# Nanobody variants against the acetolactate synthase small subunit

The surface covered by this nanobody consists of a helix, a neighboring strand and the loop that joins them, along with a stretch near the C-terminus. It belongs to the small subunit of bacterial acetolactate synthase, an enzyme of branched-chain amino acid synthesis.

Target sequence: MNETNKSVYDTPTNVSETRRHILTILVDNEPGVLARVIGMFSGRGYNIDSLNVAEVSNQHLSRITIVTQGTNEVLERIQTQLMNIVPVHSVTNLQTEGSAVEAEVALVYMDIDERNRKNAYQICDFYRARRIENEHNSIIFEIAGTSQRIDSFIKDISNITQIEIVRSGPVAISSMKKDKEE

Starting nanobody: DVQLVESGGGLVQPGGSLRLSCAASGFTFSDYGMGWFRQAPGKEREFIGAIGPSGKDTYYAISERGRFTISRDNSKNTLYLQMNSLRPEDTAVYYCAAPLLPGTLAKDEYGYAYWGQGTLVTVSS

In silico complex, binder last:
Amino acid sequence: MNETNKSVYDTPTNVSETRRHILTILVDNEPGVLARVIGMFSGRGYNIDSLNVAEVSNQHLSRITIVTQGTNEVLERIQTQLMNIVPVHSVTNLQTEGSAVEAEVALVYMDIDERNRKNAYQICDFYRARRIENEHNSIIFEIAGTSQRIDSFIKDISNITQIEIVRSGPVAISSMKKDKEE
Amino acid sequence: DVQLVESGGGLVQPGGSLRLSCAASGFTFSDYGMGWFRQAPGKEREFIGAIGPSGKDTYYAISERGRFTISRDNSKNTLYLQMNSLRPEDTAVYYCAAPLLPGTLAKDEYGYAYWGQGTLVTVSS
């Protein structure tokens, strides 16, 4: 959890607790749009725990997924402020209390030898990670799931040897709707 | 079934005021941001503004210049549009709209999945 100071514009007039939020932001797929979104966060002191961007089915649009911390009132302010950015079409706050499904992917590189191979493979199998063959003396594991599951996998693997990690941060989708977005 | 029903339209003199209502059903109203749009004959649908789920944050199109106020009463599942200092160019069909997903605020029609039938406002000189 980041301890970065909140923007001075976030007046503490409520007693709401700080929560983890996931924002999805639908934007034009144009140069510089992501920089403007990030600039809004950094310029106002809002923290970003994770961020990812991908085109949606309409290739003229992209979805930005941001994980951040704040009260409900702060998040509504962030949503309103993001709406002031011209290429932004919509901002959705997917509250984590059973309304969204989250997924993250990580890749973990490790050196592997006869001494550690069995243990590494046992941990991989326990977490249902995928083995990506690399070289005789190295392997890459791919794991998909919640950030907590990925954290546990990384902790267990790192006890064997030094590792190198690349993580995506979560994407999220609402679990509560019949009608799907395109 | 999600349903949005606007009411409160009618004939009003220039300079007058009118409050539109939008009765919402078929979803948890307090989880959703909401928007107001209008469409004058022969023109594209125009965004008026949006309001967050709690009602504490609003966003307005610049063209409104403070004449319109969006509010909501979550205990009554009702969205409101207060229109003041009305002009003949405000004559249009007014629509409320809801996004596909809870917690969404959007500033154009692409972000809205559910629409009311509309209520006609006529501002006659």
């Amino acid at each position: 959890m980041n301890e970065t100071n909140k923007s001075v514009y976030d007046t503490p007039t409520n007693v709401s607790e700080t929560r983890r939020h996931i924002l999805t932001i639908l934007v034009d797929n144009e140069p510089g749009v992501l920089a403007r979104v990030i600039g809004m966060f950094s310029g106002r002191g809002y923290n970003i725990d994770s961020l990812n961007v991908a085109e949606v089915s309409n290739q003229h649009l992209s979805r930005i997924t941001i994980v951040t911390q704040g009260t409900n009132e702060v998040l509504e302010r962030i949503q309103t402020q993001l709406m002031n950015i011209v290429p932004v079409h919509s901002v959705t706050n997917l509250q984590t209390e059973g309304s969204a499904v989250e997924a993250e992917v990580a890749l973990v590189y490790m050196d592997i030898d006869e001494r550690n191979r069995k243990n590494a493979y046992q941990i991989c199998d326990f977490y249902r990670a995928r083995r990506i063959e690399n070289e005789h003396n190295s392997i890459i594991f791919e794991i998909a799931g919640t950030s907590q599951r990925i954290d546990s996998f990384i902790k267990d693997i790192s006890n064997i040897t030094q590792i190198e990690i690349v993580r995506s941060g979560p994407v999220a989708i609402s679990s509560m709707k019949k009608d799907k977005e395109e | 079934d999600v349903q949005l029903v606007e009411s409160g339209g009618g004939l009003v003199q220039p300079g007058g005021s009118l409050r539109l209502s939008c009765a919402a059903s078929g979803f948890t109203f307090s989880d959703y941001g909401m928007g107001w749009f209008r469409q004058a004959p022969g023109k594209e649908r125009e965004f008026i503004g949006a309001i967050g789920p709690s009602g504490k944050d609003t966003y307005y199109a610049i063209s409104e210049r403070g004449r319109f106020t969006i509010s909501r009463d979550n205990s009554k599942n009702t969205l409101y549009l207060q229109m003041n200092s009305l002009r003949p160019e405000d004559t249009a069909v007014y629509y409320c709209a809801a996004p596909l997903l809870p917690g969404t605020l959007a500033k154009d029609e692409y972000g809205y999945a559910y629409w009311g039938q509309g209520t006609l406002v006529t501002v006659s000189s």

The binder's CDR2 loop lies against the helix, and its CDR3 loop runs along the strand. Numbering is sequential along each chain and follows no antibody scheme. Each variant carries one mutation and is compared with its parent, the best design so far. All structures and outcomes are computed predictions, and none has been checked by experiment.

## P102L

Replacing Pro102 in CDR3 with leucine leaves predicted binding essentially unchanged, and the parent is kept. The proline rests against target Lys177, whereas the leucine only grazes target Thr92, Asn93 and Ser174. Elsewhere, binder Tyr110 gains a contact with target Leu61. The larger side chain seems to find no pocket to fill.

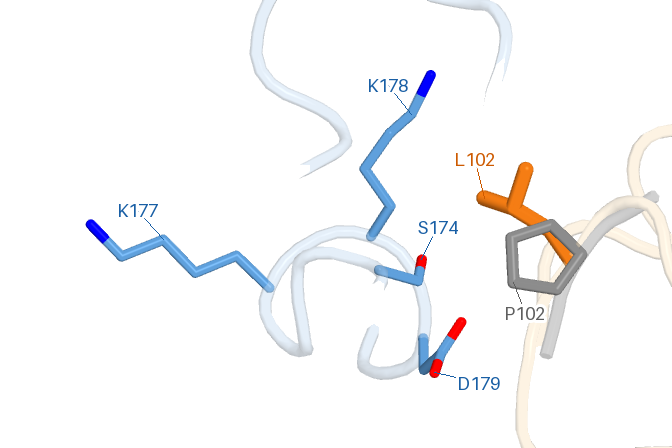
P102L near target Ser174, Lys177, Lys178 and Asp179, with the old side chain in gray, the new one in orange and target residues in blue. Dashes in these pictures mark polar contacts in a single prediction; the text counts only contacts that most of the models share.

## S54G

Glycine in place of Ser54 in CDR2 is strongly disfavored by the calculation. In the parent, the serine hydrogen-bonds to target Glu76 through both its side chain and its backbone. The variant cannot be placed reliably on the target, so its contacts are unknown. Glycine removes the side chain altogether and frees the backbone, which may unsettle this turn of the loop. Serine stays.

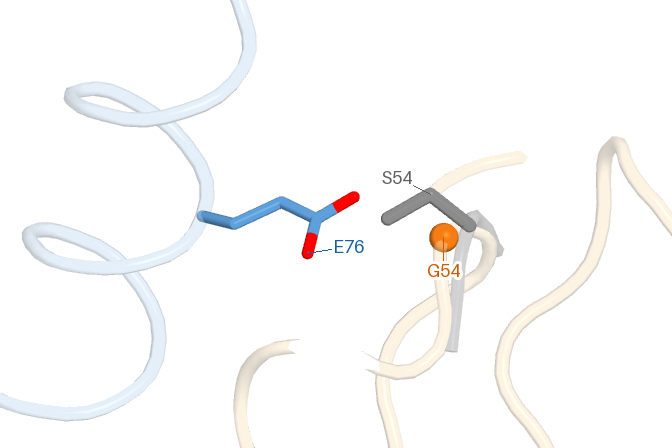
S54G beside target Glu76.

## K107I

Predicted binding is far weaker when Lys107 in CDR3 becomes isoleucine, so the lysine is retained. Its side chain hydrogen-bonds to the backbone of target Met83, Ile85, Val86 and Val88, where the helix gives way to a loop, and its own backbone pairs with that of target His89.

Carbonyl oxygens at the end of a helix make a good site for a positive amino group. Isoleucine has neither the reach nor the hydrogen-bond donors to use it. That probably explains the loss, although the variant yields no trustworthy bound structure to inspect.

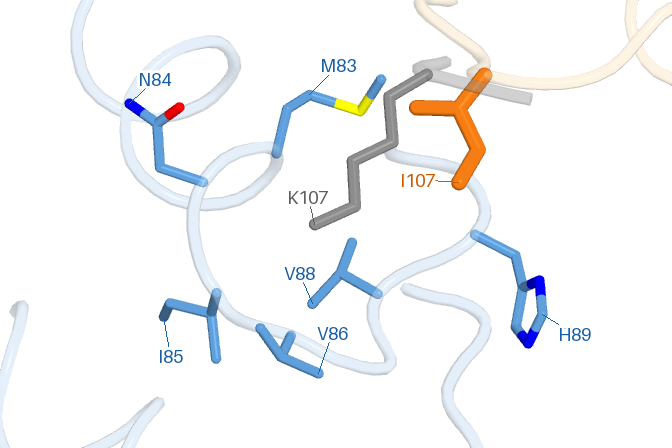
K107I with target Met83, Asn84, Ile85, Val86, Val88 and His89.

## Y59V

Changing Tyr59 in CDR2 to valine improves predicted binding, and this variant becomes the parent. Both side chains lie against Met83 and Asn84 of the target helix. Binder Asp57 gains a contact with target Arg77, while binder Thr104 and Asp108 lose their packing against target Thr92 and His89, respectively. A smaller residue may let CDR2 settle differently in this sequence, but the contacts do not clearly explain the gain.

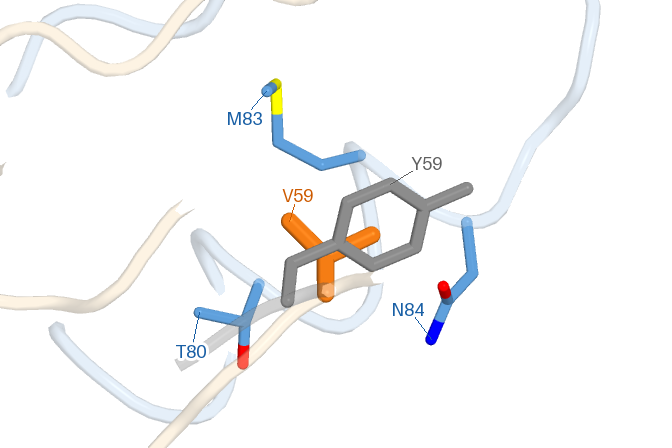
Y59V beside target Thr80, Met83 and Asn84.

## D57Y

Tyrosine in place of Asp57 in CDR2 is favored by the calculation and is carried forward with Val59. The aspartate touches target Arg77 and Thr80 but holds its negative charge close to target Glu76. The tyrosine lies along target Glu73, Glu76, Arg77 and Thr80 and hydrogen-bonds to Glu73.

The likely benefits are relief of charge repulsion and broader coverage of the helix, which this mutation cannot separate. Farther away, binder Leu100 meets target Lys177, and binder Lys107 loses its hydrogen bond to target Val86.

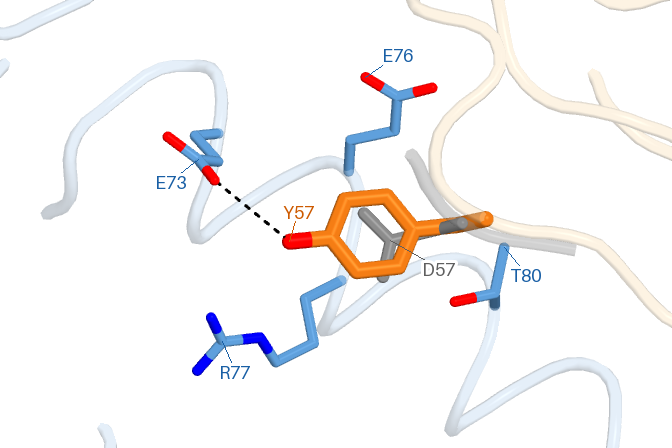
D57Y with target Glu73, Glu76, Arg77 and Thr80.

## V59Y

Returning binder Val59 to tyrosine makes little difference to predicted binding, so valine remains. Either residue contacts target Met83 and Asn84. The advantage of valine alongside binder Asp57 is not evident alongside Tyr57, which suggests that the effect of a mutation can depend on its neighbors.

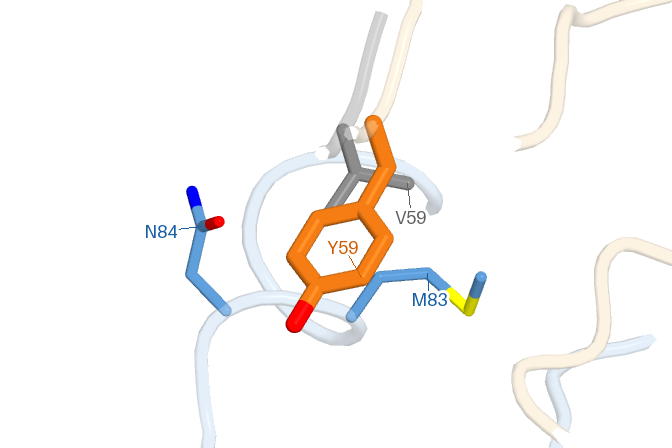
V59Y next to target Met83 and Asn84.

## L105I

Predicted binding is reduced when Leu105 in CDR3 becomes isoleucine, and the mutation is dropped. The leucine touches target Gln79 and Met83 while its backbone pairs with target Val91. Isoleucine keeps the pairing and the Met83 contact but no longer reaches Gln79, and binder Leu100 parts from target Lys177. The two side chains are isomers, so shape is the probable cause: branching next to the backbone seems to fit poorly between helix and strand.

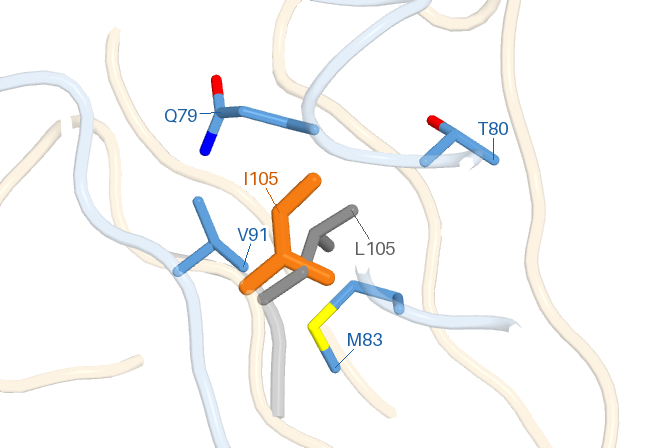
L105I among target Gln79, Thr80, Met83 and Val91.

## D108K

Reversing the charge of Asp108 in CDR3 with lysine gives stronger predicted binding and a new parent. The aspartate hydrogen-bonds to target His89, whereas the lysine lies against it. Nearby, binder Lys107 regains its hydrogen bond to the backbone of target Val86, and binder Tyr110 now touches target Leu26 and hydrogen-bonds to His89. The gain may therefore come from better seating of this whole stretch of CDR3 as well as from the new side chain.

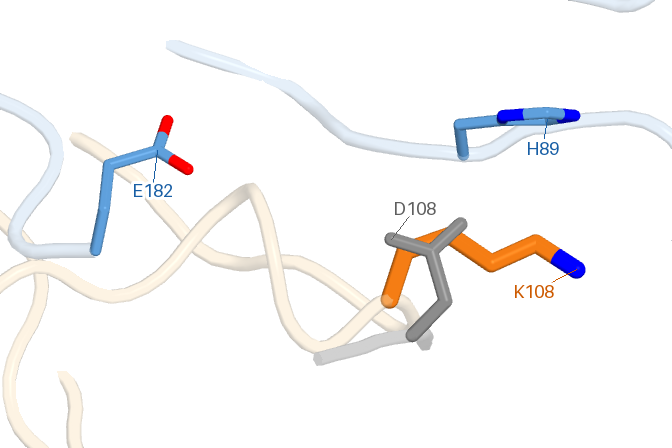
D108K with target His89 and Glu182.

## A106Y

Tyrosine in place of Ala106 in CDR3 sharply reduces predicted binding, and alanine is kept. Both residues contact target Ser90, but in the variant binder Tyr57 loses its hydrogen bond and packing with target Glu73. Position 106 lies between two binder residues whose backbones pair with the target strand. A bulky ring here may shift the nanobody enough to disturb CDR2, though the contact changes are modest for so large a loss.

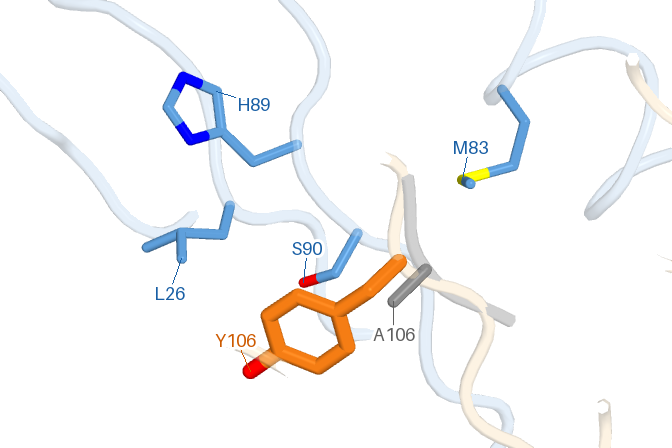
A106Y near target Leu26, Met83, His89 and Ser90.

## S54Y

The calculation disfavors changing binder Ser54 to tyrosine, so the parent stands. The tyrosine touches target Val15, Asn72 and Glu76, hydrogen-bonds to Asn72 and keeps the backbone bond to Glu76. The backbones of binder Gly55, Lys56 and Tyr57 also bond to Glu76.

In exchange, the serine's side-chain bond disappears, binder Pro53 leaves Glu76, and binder Tyr57 loses its hydrogen bond to target Glu73. The loop appears to rearrange around the large ring at a cost that the new contacts do not repay.

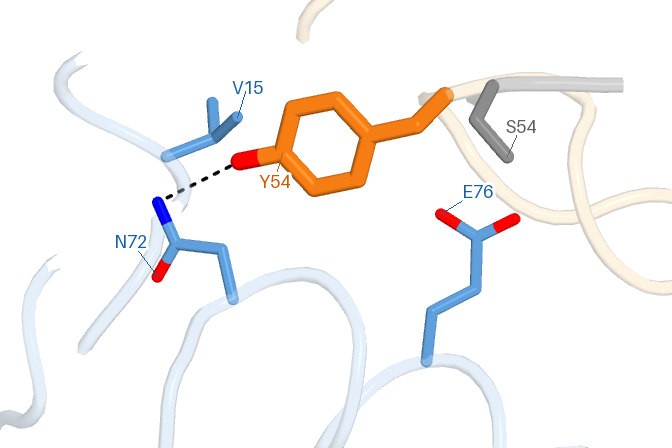
S54Y with target Val15, Asn72 and Glu76.

## V59Y alongside Lys108

With Lys108 now in the parent, mutating binder Val59 to tyrosine again leaves predicted binding about level. Packing against target Met83 and Asn84 persists. Binder Tyr110 gains packing with target His89, while binder Lys107 gives up its bond to target Val86. Position 59 seems to accept either size in this setting, and valine is retained.

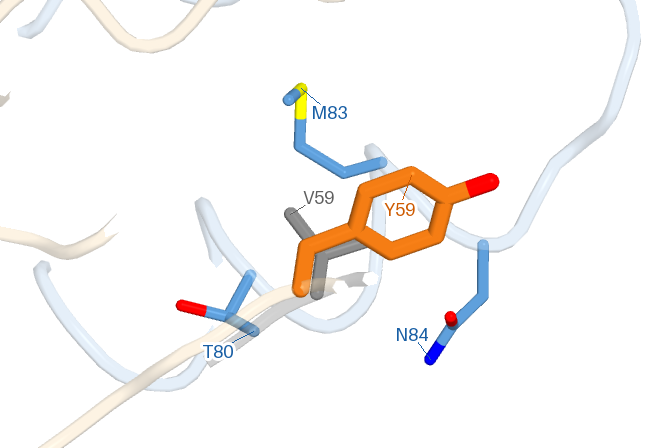
V59Y beside target Thr80, Met83 and Asn84.

## L105F

Phenylalanine in place of binder Leu105 is neither favored nor disfavored by the calculation, and leucine stays. The ring preserves the contacts with target Gln79 and Met83, and the backbone still pairs with target Val91. The side chain also reaches target Glu76, while binder Ala106 loses touch with target Ser90. Together with the isoleucine result, this suggests that the site tolerates extra hydrophobic bulk better than a branch near the backbone.

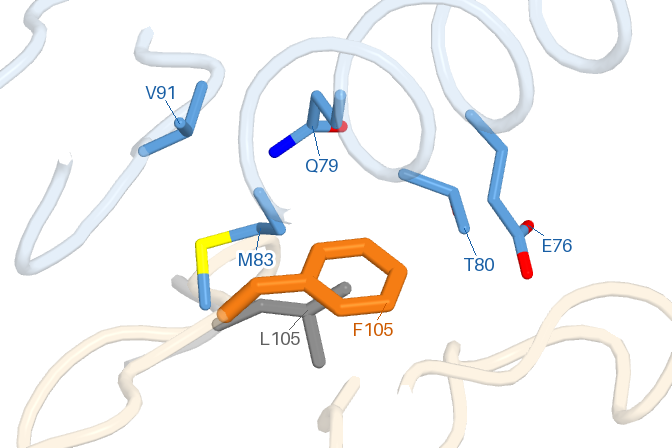
L105F among target Glu76, Gln79, Thr80, Met83 and Val91.

## S54I

Predicted binding holds steady when binder Ser54 becomes isoleucine, and the mutation is not adopted. Isoleucine trades the hydroxyl's hydrogen bond for packing against target Asn72, Glu73 and Glu76, and keeps the backbone bond to Glu76. Binder Gly55 and Lys56 add backbone bonds to Glu76, and Lys56 leans on Glu73. As with tyrosine, binder Pro53 leaves Glu76 and binder Tyr57 loses its bond to Glu73.

The serine hydroxyl thus appears replaceable. A moderate side chain may compensate through packing, where glycine offers too little support and tyrosine too much bulk.

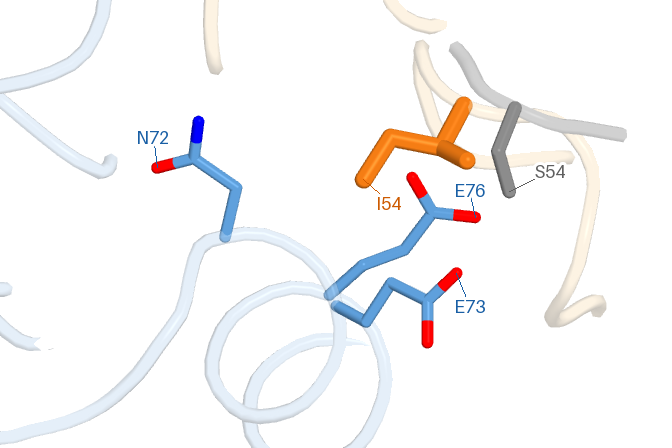
S54I beside target Asn72, Glu73 and Glu76.

## K108S

Shortening binder Lys108 to serine weakens predicted binding, so lysine is kept. The lysine rests on target His89, but the serine makes no consistent contact with the target. The interactions that accompany D108K also vanish: binder Lys107 with target Val86, and binder Tyr110 with target Leu26 and His89. This supports the idea that a long side chain here helps to position its neighbors.

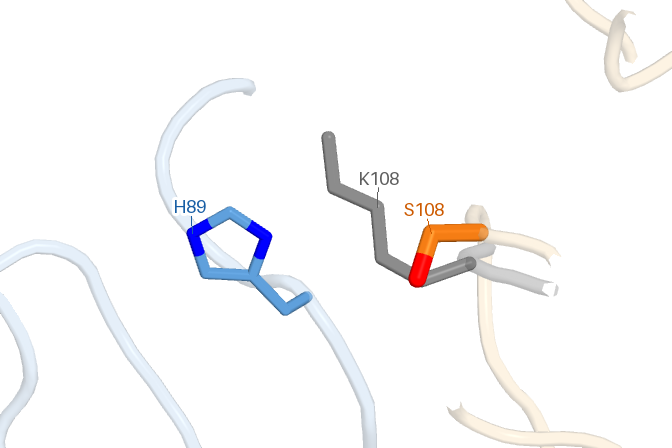
K108S next to target His89.

## L100E

Glutamate in place of Leu100 in CDR3 leaves predicted binding roughly unchanged, and the parent is retained. The leucine contacts target Met176 and Lys178, while the glutamate touches target Lys177 and forms a salt bridge with Lys180. This lysine-rich stretch seems to accept either nonpolar packing or a complementary charge, perhaps because exposed salt bridges compete with water and bring little net gain.

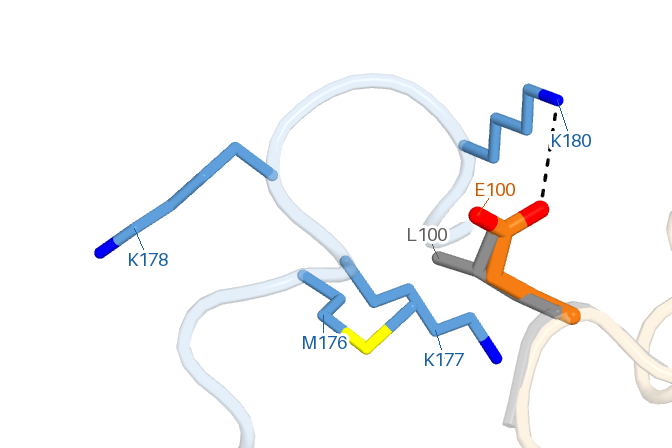
L100E with target Met176, Lys177, Lys178 and Lys180.

## K108R

Exchanging binder Lys108 for arginine has no clear effect on predicted binding, and lysine remains. Arginine keeps the packing against target His89 and adds a hydrogen bond to it. Aspartate also bonds to His89 yet ranks below lysine, so length, positive charge or both probably matter more than that bond.

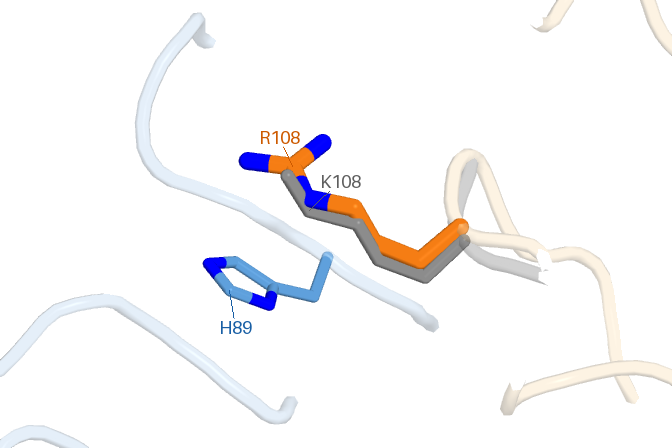
K108R beside target His89.

## The design with D57Y, Y59V and D108K

The best design of the series carries D57Y, Y59V and D108K. Its predicted binding is far stronger than that of the starting nanobody, and its interface is modelled with confidence.

Final nanobody: DVQLVESGGGLVQPGGSLRLSCAASGFTFSDYGMGWFRQAPGKEREFIGAIGPSGKYTVYAISERGRFTISRDNSKNTLYLQMNSLRPEDTAVYYCAAPLLPGTLAKKEYGYAYWGQGTLVTVSS

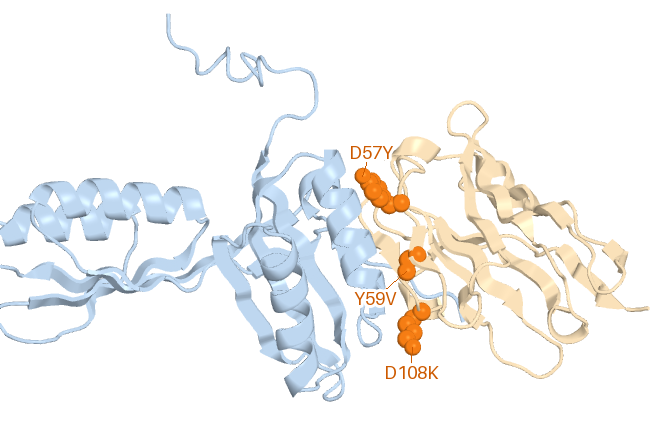
The whole final complex, with the target in pale blue, the binder in pale orange and the side chains changed by D57Y, Y59V and D108K as orange spheres.

## What this target wants from a binder

Along the target strand, the predictions favor a CDR3 whose Gly103, Leu105 and Lys107 pair through the backbone with target Asn93, Val91 and His89. Within that binder segment, they favor leucine or phenylalanine at 105, a small residue at 106, lysine at 107 to meet the carbonyls at the helix end, and lysine or arginine at 108.

Along the target helix, they favor tyrosine at binder position 57 and serine or isoleucine at 54. With Tyr57 present, position 59 takes valine or tyrosine. Position 100, near the target's C-terminus, takes leucine or glutamate.

The choices to avoid most, according to the predictions, are glycine at 54, tyrosine at 106 and isoleucine at 107. Also disfavored are tyrosine at 54, aspartate at 57 beside target Glu76, isoleucine at 105, and a short aspartate or serine at 108.